# Designing an antibody Fv against RssC

The starting design is an antibody Fv aimed at the sigma S regulator RssC from the Klebsiella/Raoultella group. All structures and binding outcomes here are computed predictions, not measurements.

Target sequence: MKWTVLNTIICPHSGVAFSSICGLRFLKFIVWYEADILLIPGESMKLYSSKVLINNKYHFFKVYNIATYSDTQWESLRERPSCPS

Starting design: VH: QVQLVQSGAEVKKPGSSVKVSCKASGGTFSYHAISWVRQAPGQGLEWMGWIIPSDGRTNYAQKFQGRVIITADESSNTAYMELNSLKSEDTAVYYCAKGGARNSGYYVEIFRFYFDIWGQGTMVTVSS VL: DIVLTQTPLSLPVSLGDQASISCRSSQSLLDSNGNSWLHWYLQKPGQSPKLLIYKGSALASGVPDRFSGSGSGTDFTLKISRVEAEDLGVYFCSQGVKVDSFTFGAGTKLELK

Backbone model:
Amino acid sequence: MKWTVLNTIICPHSGVAFSSICGLRFLKFIVWYEADILLIPGESMKLYSSKVLINNKYHFFKVYNIATYSDTQWESLRERPSCPS
Amino acid sequence: QVQLVQSGAEVKKPGSSVKVSCKASGGTFSYHAISWVRQAPGQGLEWMGWIIPSDGRTNYAQKFQGRVIITADESSNTAYMELNSLKSEDTAVYYCAKGGARNSGYYVEIFRFYFDIWGQGTMVTVSS
Amino acid sequence: DIVLTQTPLSLPVSLGDQASISCRSSQSLLDSNGNSWLHWYLQKPGQSPKLLIYKGSALASGVPDRFSGSGSGTDFTLKISRVEAEDLGVYFCSQGVKVDSFTFGAGTKLELK
Repeated sequence: MKWTVLNTIICPHSGVAFSSICGLRFLKFIVWYEADILLIPGESMKLYSSKVLINNKYHFFKVYNIATYSDTQWESLRERPSCPS
Repeated sequence: QVQLVQSGAEVKKPGSSVKVSCKASGGTFSYHAISWVRQAPGQGLEWMGWIIPSDGRTNYAQKFQGRVIITADESSNTAYMELNSLKSEDTAVYYCAKGGARNSGYYVEIFRFYFDIWGQGTMVTVSS
Repeated sequence: DIVLTQTPLSLPVSLGDQASISCRSSQSLLDSNGNSWLHWYLQKPGQSPKLLIYKGSALASGVPDRFSGSGSGTDFTLKISRVEAEDLGVYFCSQGVKVDSFTFGAGTKLELK
């Protein structure tokens, strides 16, 4: 479960972030998470249910949702991010 | 627009340490990668490391691993670079630089690593 | 480490000339989406570097359209269609493909003949 971060959008008010991530071959997802730890574009990581492994260190990581990537969905998020209040 | 203002020039002796500050004004850098880049007189640019102020994670260039410490104080919008065991070849202008991002005031989109805003530079001279 | 080789190291010009600066990377800078993570900076005398072009060809905010970037993968070019006095200085290419390794070219000095 090794992923590369492609793009990240943060809602500073709510502390929610959205990242696009890429795995083996054409596996791409969008992850919604609590921005206590940011997924930085270009980083490699391993995702677990409650933590993320970056640079051989575990960090608490709360995922709100995961969805299969689409260009349409990502561009919609980029243009008008839904930032919870 | 965010501006990065650095601390003043320093003259240091070999074997000592220097700590340079980089304060953001006109906005926050909490979610942006803040890098330190140096330039020896008449030389090119050399990346030293970066920090993410919101979570404190750092990455250092291999050349500086063990000698450089990059920190940030999110409450004061200030990043710091400390370089230890100074040598004459550490004489350089030290820049802080902010990673590229799109900031709408409502959200921040982080882009892969280019430096869109640079501080004015801090000259550090190491001489006996 | 990814090595960036700039040519020429010095480029004497007259105002109004076209100028062309090359940057070659020892490794591909292309990501899986077709973006090339090569950037261009201008450092004017006595000033800090300023971003001109990012991701090979995108102009930074406030950069005049007489600047253009092209290339992909390993070979990149910065062009100035008509050099103005404010364009004089040292041009650096840089790459940011890996989060723990950033490198710069040695620079190209654009100067008057």

Residues are numbered sequentially along each chain. The long CDR-H3 loop lies along a target strand, where heavy-chain Val108 and Ile110 form backbone hydrogen bonds with target Ile10 and Thr8. Heavy-chain Glu109 makes a salt bridge with target Arg78 on a helix, and heavy-chain Arg57 makes another with target Glu43. Heavy-chain Tyr31 covers target Ile10, Pro12 and Leu38, while heavy-chain Ile52 and Phe113 meet target Ile40. The light chain reaches target Lys28, Gly42 and Glu43.

Each variant is built on the best design so far, called the reference.

Variant 1. It seems that heavy-chain Trp50Phe, Arg57His and Tyr107Leu, placed in the reference, are very unfavorable to predicted binding. No reliable pose emerges. In the reference, heavy-chain Arg57 pairs with target Glu43 and hydrogen-bonds to the backbone of target Leu38. A shorter, mostly neutral histidine probably cannot do both.

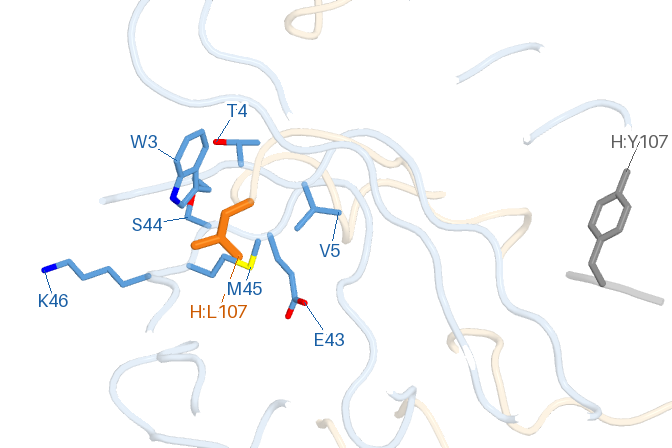
Heavy-chain Tyr107Leu is overlaid on the reference pose near target Trp3 and Met45, with the old side chain gray, the new one orange and target residues blue. In every panel, a dashed line is a polar contact in that particular model; a bond that most other predictions lack is treated as absent in the text.

Variant 2. According to the prediction, the heavy-chain Tyr106Glu, Val108Arg, Ile110Ser and Phe111Trp variant binds far worse than the reference. Its placement is uncertain. Heavy-chain Ile110 normally rests against target Thr8, Ile10 and Pro41, and a small polar serine would likely leave that largely nonpolar surface uncovered.

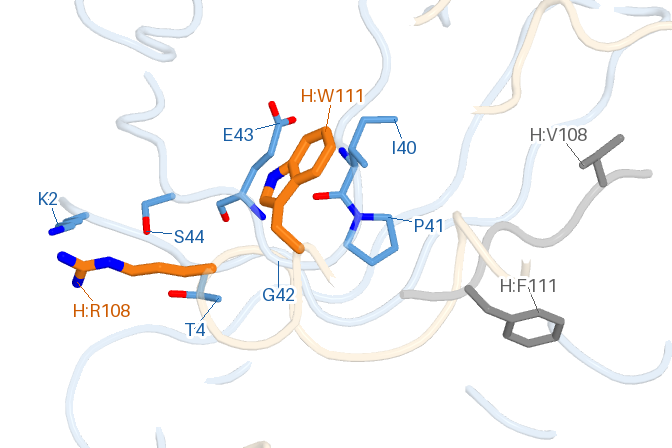
Heavy-chain Val108Arg and Phe111Trp are overlaid on the reference pose near target Ile40, Pro41 and Glu43.

Variant 3. Swapping in heavy-chain Tyr31Leu, Glu109His, Phe111Leu and Arg112Met is expected to leave a much weaker binder. There is no dependable pose to inspect, but histidine lacks the negative charge that pairs heavy-chain Glu109 with target Arg78, which is one plausible cost.

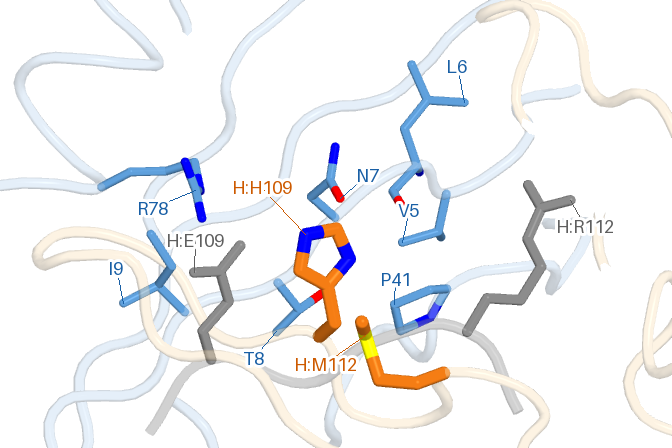
Heavy-chain Glu109His and Arg112Met are overlaid on the reference pose near target Ile9, Pro41 and Arg78.

Variant 4. Versus the reference, the heavy-chain Tyr31Thr, Arg102Phe and Ile110Leu variant is predicted to bind far worse. It finds no convincing fit. Threonine is probably too small to cover target Ile10, Pro12 and Leu38 as the tyrosine ring does, and phenylalanine cannot copy the arginine's hydrogen bond to the backbone of target Arg78.

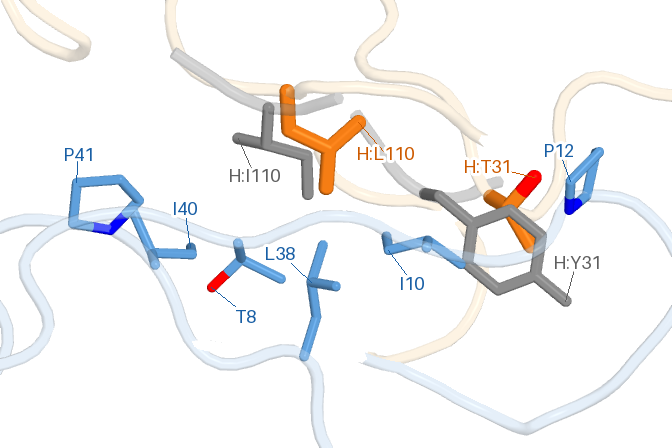
Heavy-chain Ile110Leu and Tyr31Thr appear with target Ile10, Pro12 and Leu38.

Variant 5. Heavy-chain Tyr31Glu, Tyr106Glu, Phe111Asn and Arg112Thr seem highly unfavorable to modelled binding. The pose is unresolved. The two tyrosines ordinarily touch uncharged partners, including target Leu38 and Cys83, and glutamates there may pay for shedding water without gaining a salt bridge.

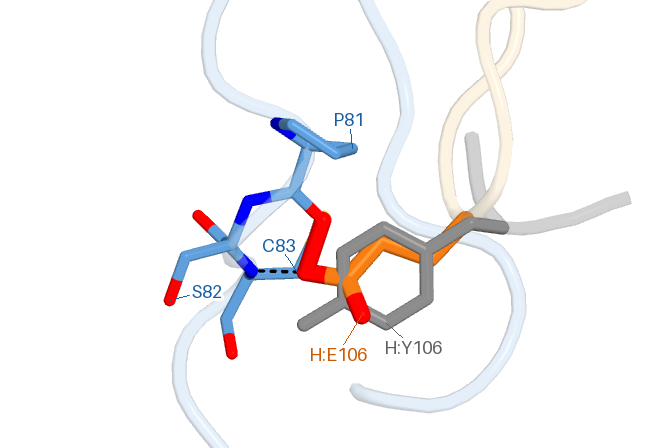
Heavy-chain Tyr106Glu appears with target Pro81, Ser82 and Cys83.

Variant 6. According to the prediction, combining heavy-chain Ser54Arg, Asp55Met and Arg112Ser with light-chain Val99Glu gives far worse binding than the reference. Without a trustworthy pose, the old contacts offer two guesses. Methionine gives up the aspartate's hydrogen bond to the backbone of target Leu38, and the new glutamate may repel target Glu43.

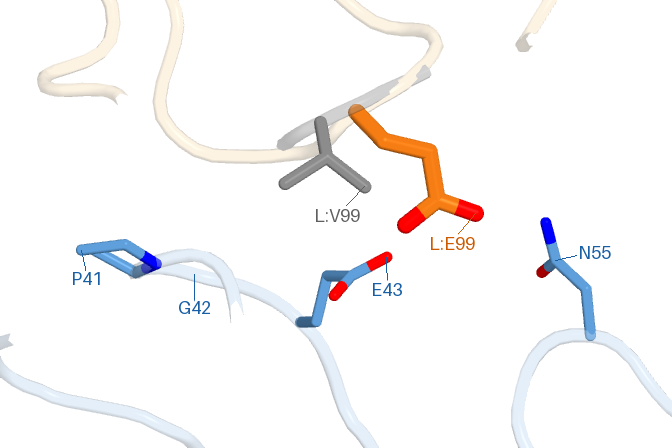
Light-chain Val99Glu is overlaid on the reference pose near target Gly42 and Glu43.

Variant 7. Swapping in heavy-chain Arg57Ala, Tyr107Arg, Val108Ser and Glu109Asp is predicted to weaken binding greatly. No clear docking emerges, and both salt bridges are at risk. Alanine cannot pair with target Glu43, while aspartate keeps its charge but may fall short of target Arg78.

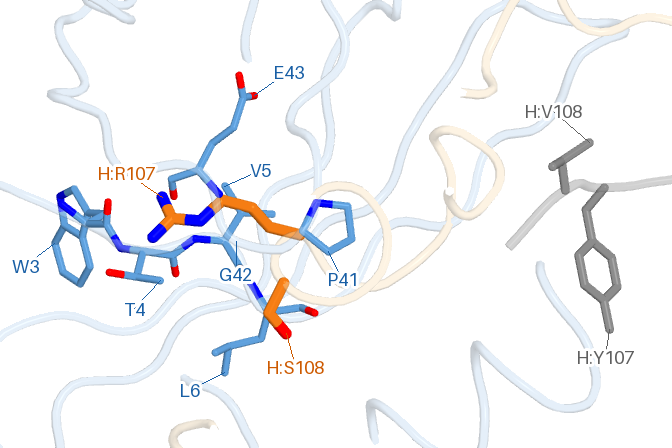
Heavy-chain Tyr107Arg and Val108Ser are overlaid on the reference pose near target Trp3, Val5 and Pro41.

Variant 8. Versus the reference, the heavy-chain Ser54Thr, Val108Lys and Phe111Leu variant is computed to bind far worse. It cannot be placed reliably. The original serine and phenylalanine only graze the target, so suspicion falls on lysine, which puts a charge where the loop pairs with hydrophobic target Ile10. The combination leaves that unproven.

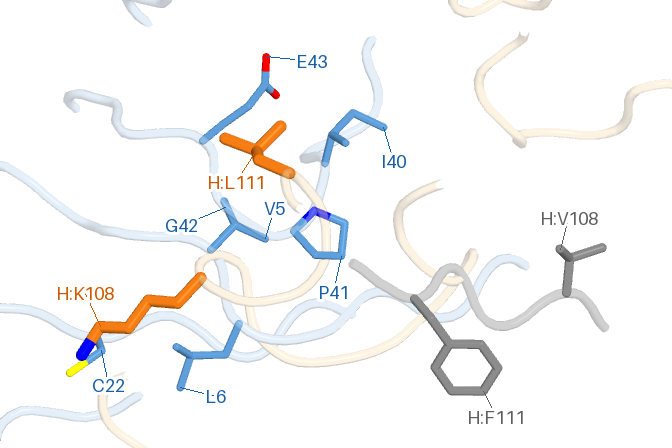
Heavy-chain Val108Lys and Phe111Leu are overlaid on the reference pose near target Leu6, Ile40 and Pro41.

Variant 9. It seems that heavy-chain Tyr31Arg, Ser54Asn, Asn59Ser and Arg112His are strongly unfavorable to predicted binding. The binding mode is unclear. Heavy-chain Ser54 and Asn59 have little contact to lose, whereas trading the tyrosine for a flexible, charged arginine may suit the nonpolar patch around target Leu38 poorly.

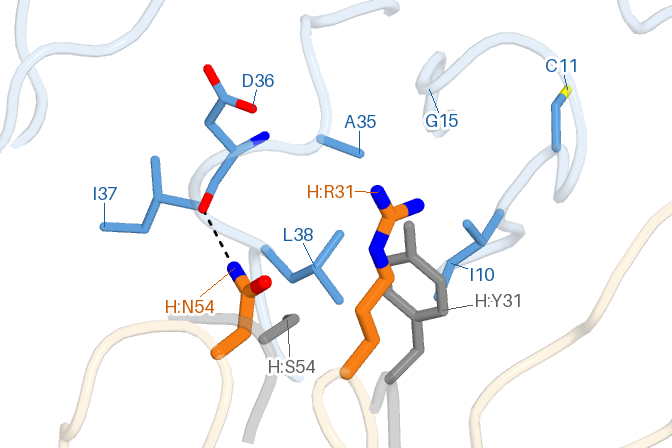
Heavy-chain Tyr31Arg and Ser54Asn appear with target Ile10, Asp36 and Leu38.

Variant 10. The prediction has the heavy-chain Arg102Asp, Tyr107Phe and Phe113Leu variant binding far worse than the reference. Aspartate removes a positive charge close to target Arg78, which looks helpful, yet no credible pose results. Altered packing against target Ile9 and Ile40 could matter, but the contacts do not settle the cause.

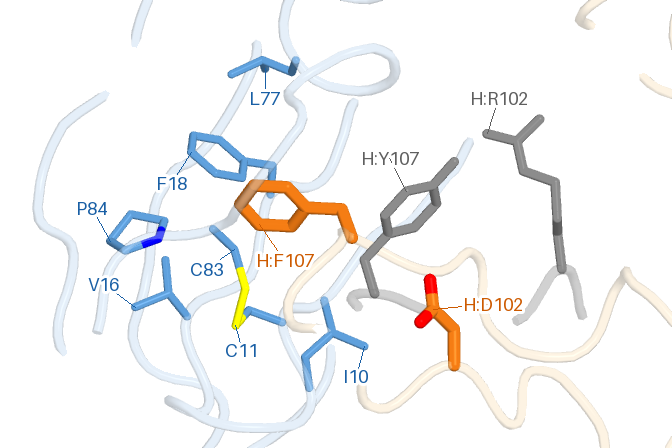
Heavy-chain Tyr107Phe and Arg102Asp appear with target Phe18, Leu77 and Cys83.

Variant 11. Swapping in heavy-chain Tyr106Arg, Tyr107Glu and Phe113Tyr is expected to make a much weaker binder. Its position on the target is uncertain. The neighboring tyrosines normally lie against target Ile9, Pro81 and Cys83, and charged side chains are probably poor substitutes for their broad rings.

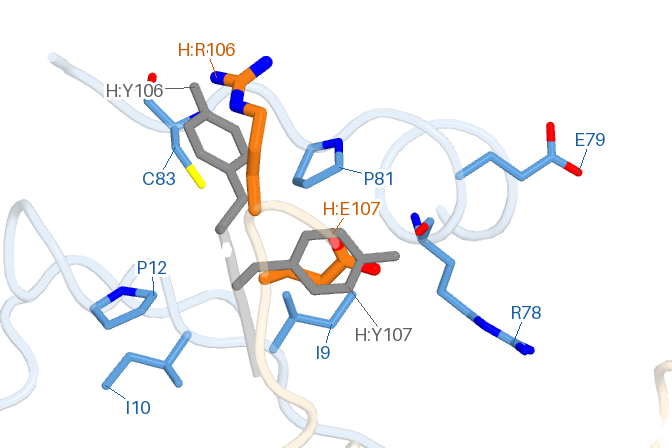
Heavy-chain Tyr107Glu and Tyr106Arg appear with target Ile9, Arg78 and Pro81.

Variant 12. Versus the reference, heavy-chain Asn59Asp, Tyr106Lys and Arg112Tyr give far worse predicted binding. The model offers no firm pose. Lysine may lose the ring's contact with target Cys83, and a rigid tyrosine may fit awkwardly beside target Pro41.

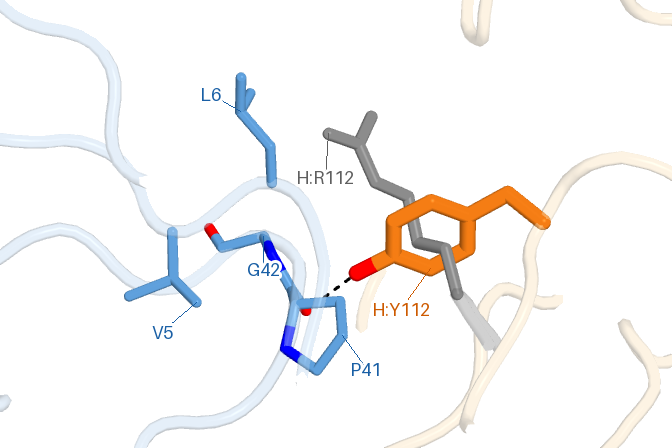
Heavy-chain Arg112Tyr appears with target Leu6, Pro41 and Gly42.

Variant 13. Placed in the reference, heavy-chain Tyr106Gly, Tyr107Met and Glu109Ile seem very unfavorable to computed binding. The complex is poorly defined. These replacements remove two rings and the charge facing target Arg78, and glycine may also loosen the loop.

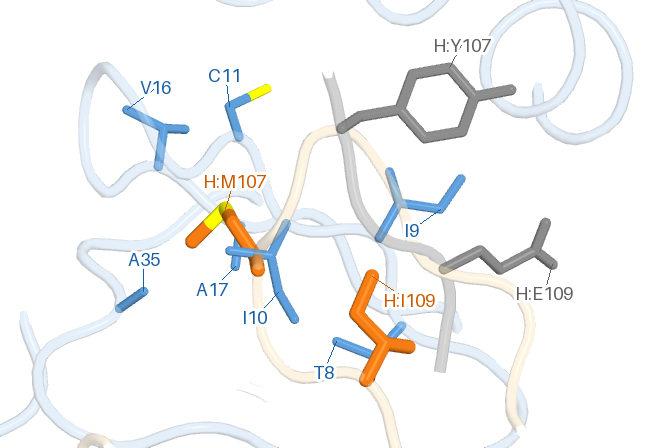
Heavy-chain Tyr107Met and Glu109Ile are overlaid on the reference pose near target Thr8, Ile9 and Ile10.

Variant 14. According to the prediction, heavy-chain Ala33Pro and Val108Ile with light-chain Ser32Gly and Trp37Arg give better binding than the reference. All four carry forward into the new reference. Proline reaches target Ile40, where alanine has no steady contact. Isoleucine keeps the backbone hydrogen bond with target Ile10 and adds packing against target Ile10 and Pro12. Nearby, heavy-chain Tyr107 lets go of target Pro81 and the backbone of target Arg78, while heavy-chain Tyr106 gains contact with target Arg80. Fuller hydrophobic coverage plausibly explains the gain. Neither light-chain replacement touches the target steadily here, though indirect effects are possible.

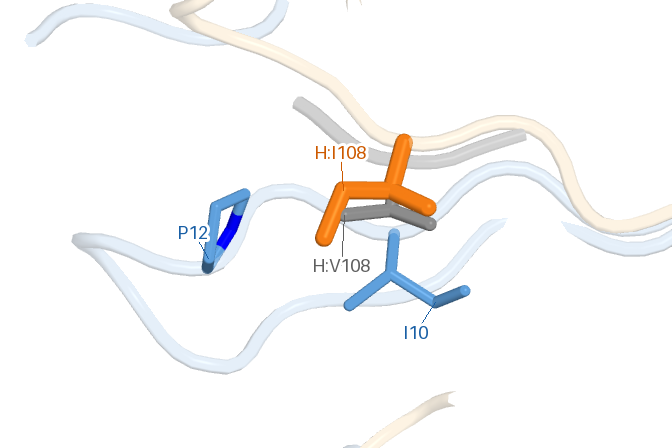
Heavy-chain Val108Ile appears with target Ile10 and Pro12.

Variant 15. Swapping in heavy-chain Asn59His, Tyr106Leu and Tyr107Asn is predicted to leave a weaker binder. Histidine still touches target Asn55 but moves its hydrogen bond to target Glu43. Leucine shifts to target Pro81 and Ser82, giving up the tyrosine's contacts with target Glu79 and Arg80 and its hydrogen bond to the backbone of target Arg78. The new asparagine stays against target Ile9 and bonds to the backbone of target Leu77, but loses packing against target Arg78 and Cys83. The new contacts apparently do not repay the loss of the rings.

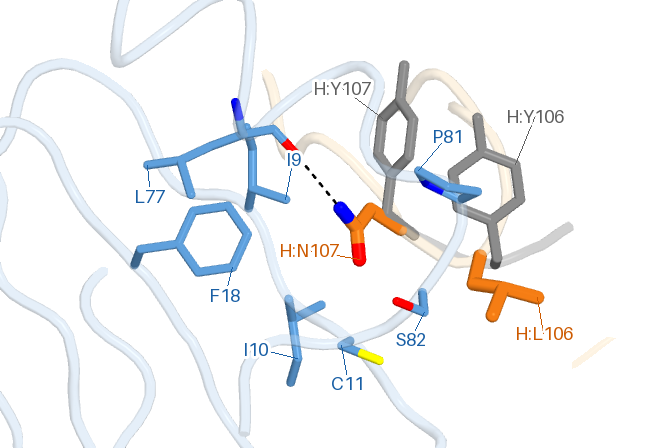
Heavy-chain Tyr106Leu and Tyr107Asn appear with target Ile9, Leu77 and Pro81.

Variant 16. Versus the reference, heavy-chain Ile52Val, Glu109Tyr and Ile110Asp with light-chain Asn33Tyr give far worse modelled binding. No reliable arrangement emerges. Likely costs include losing the salt bridge to target Arg78 and placing a charged aspartate against hydrophobic target Ile10.

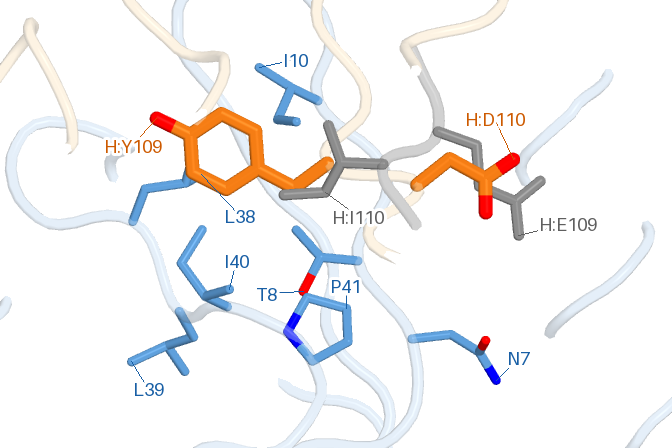
Heavy-chain Glu109Tyr and Ile110Asp are overlaid on the reference pose near target Thr8, Ile10 and Pro41.

Variant 17. It seems that heavy-chain Arg57Glu, Tyr106Arg and Tyr107Ser are highly unfavorable to predicted binding. The pose is in doubt, but charge offers a possible explanation. Glutamate would face target Glu43, turning attraction into repulsion, and the new arginine would sit near target Arg78 and Arg80.

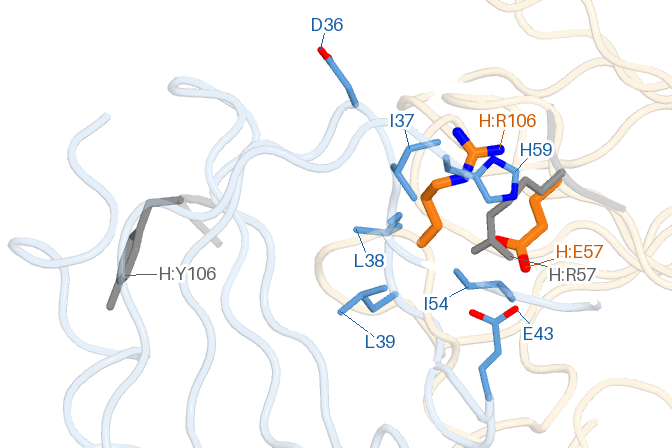
Heavy-chain Arg57Glu and Tyr106Arg are overlaid on the reference pose, with target Leu38, Glu43 and His59 drawn.

Variant 18. According to the prediction, heavy-chain Ile110Phe and Arg112Ala with light-chain Val99Ala give far better binding than the reference. All three are kept. Phenylalanine preserves the backbone hydrogen bond with target Thr8 and shifts its packing from target Ile10 to Pro41. Heavy-chain Ala112 only brushes target Pro41, giving up the arginine's hydrogen bond there and its contact with target Ile40. Light-chain Ala99 stays against target Gly42 and Glu43 and adds a backbone hydrogen bond with that glycine.
Elsewhere, heavy-chain Trp50 and Arg57 gain packing against target Glu43 and Ile37, respectively, and heavy-chain Glu109 hydrogen-bonds to target Trp74. Heavy-chain Asn59 loses its bond to target Asn55, and heavy-chain Phe113 leaves target Pro41. The two alanines may let the Fv settle closer around the new ring, but no replacement can be credited alone.

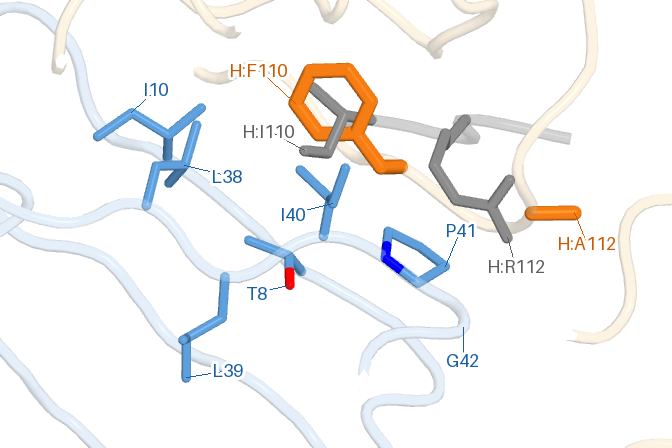
Heavy-chain Ile110Phe and Arg112Ala appear with target Thr8, Ile40 and Pro41.

Variant 18 is the best design overall, predicted to bind far better than the start and modelled with a confident interface. It carries heavy-chain Ala33Pro, Val108Ile, Ile110Phe and Arg112Ala, plus light-chain Ser32Gly, Trp37Arg and Val99Ala. In this complex, light-chain Arg37, a framework residue, also hydrogen-bonds to the backbone of target Leu6.

Final design: VH: QVQLVQSGAEVKKPGSSVKVSCKASGGTFSYHPISWVRQAPGQGLEWMGWIIPSDGRTNYAQKFQGRVIITADESSNTAYMELNSLKSEDTAVYYCAKGGARNSGYYIEFFAFYFDIWGQGTMVTVSS VL: DIVLTQTPLSLPVSLGDQASISCRSSQSLLDGNGNSRLHWYLQKPGQSPKLLIYKGSALASGVPDRFSGSGSGTDFTLKISRVEAEDLGVYFCSQGVKADSFTFGAGTKLELK

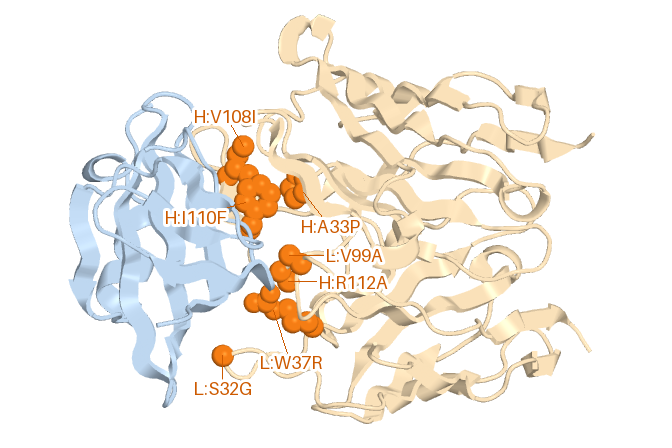
The whole final complex shows the target in pale blue and the binder in pale orange, with side chains that differ from the start as orange spheres.

For this target, the predictions favor a CDR-H3 backbone paired with target Thr8 and Ile10, carrying hydrophobic side chains such as heavy-chain Ile108 and Phe110. They favor tyrosines at heavy-chain 31, 106 and 107, and nonpolar cover for target Ile40 from heavy-chain Pro33, Trp50, Ile52 and Phe113. Heavy-chain Arg57 and Glu109 supply the opposite charges for target Glu43 and Arg78. Small side chains at heavy-chain 112 and light-chain 99 appear to suit the surface around target Pro41 and Gly42.

Because the replacements all come in groups, these preferences are inferences. The predictions argue against stripping out those tyrosines, disturbing either salt bridge, or putting charged or small polar side chains at heavy-chain 108 and 110.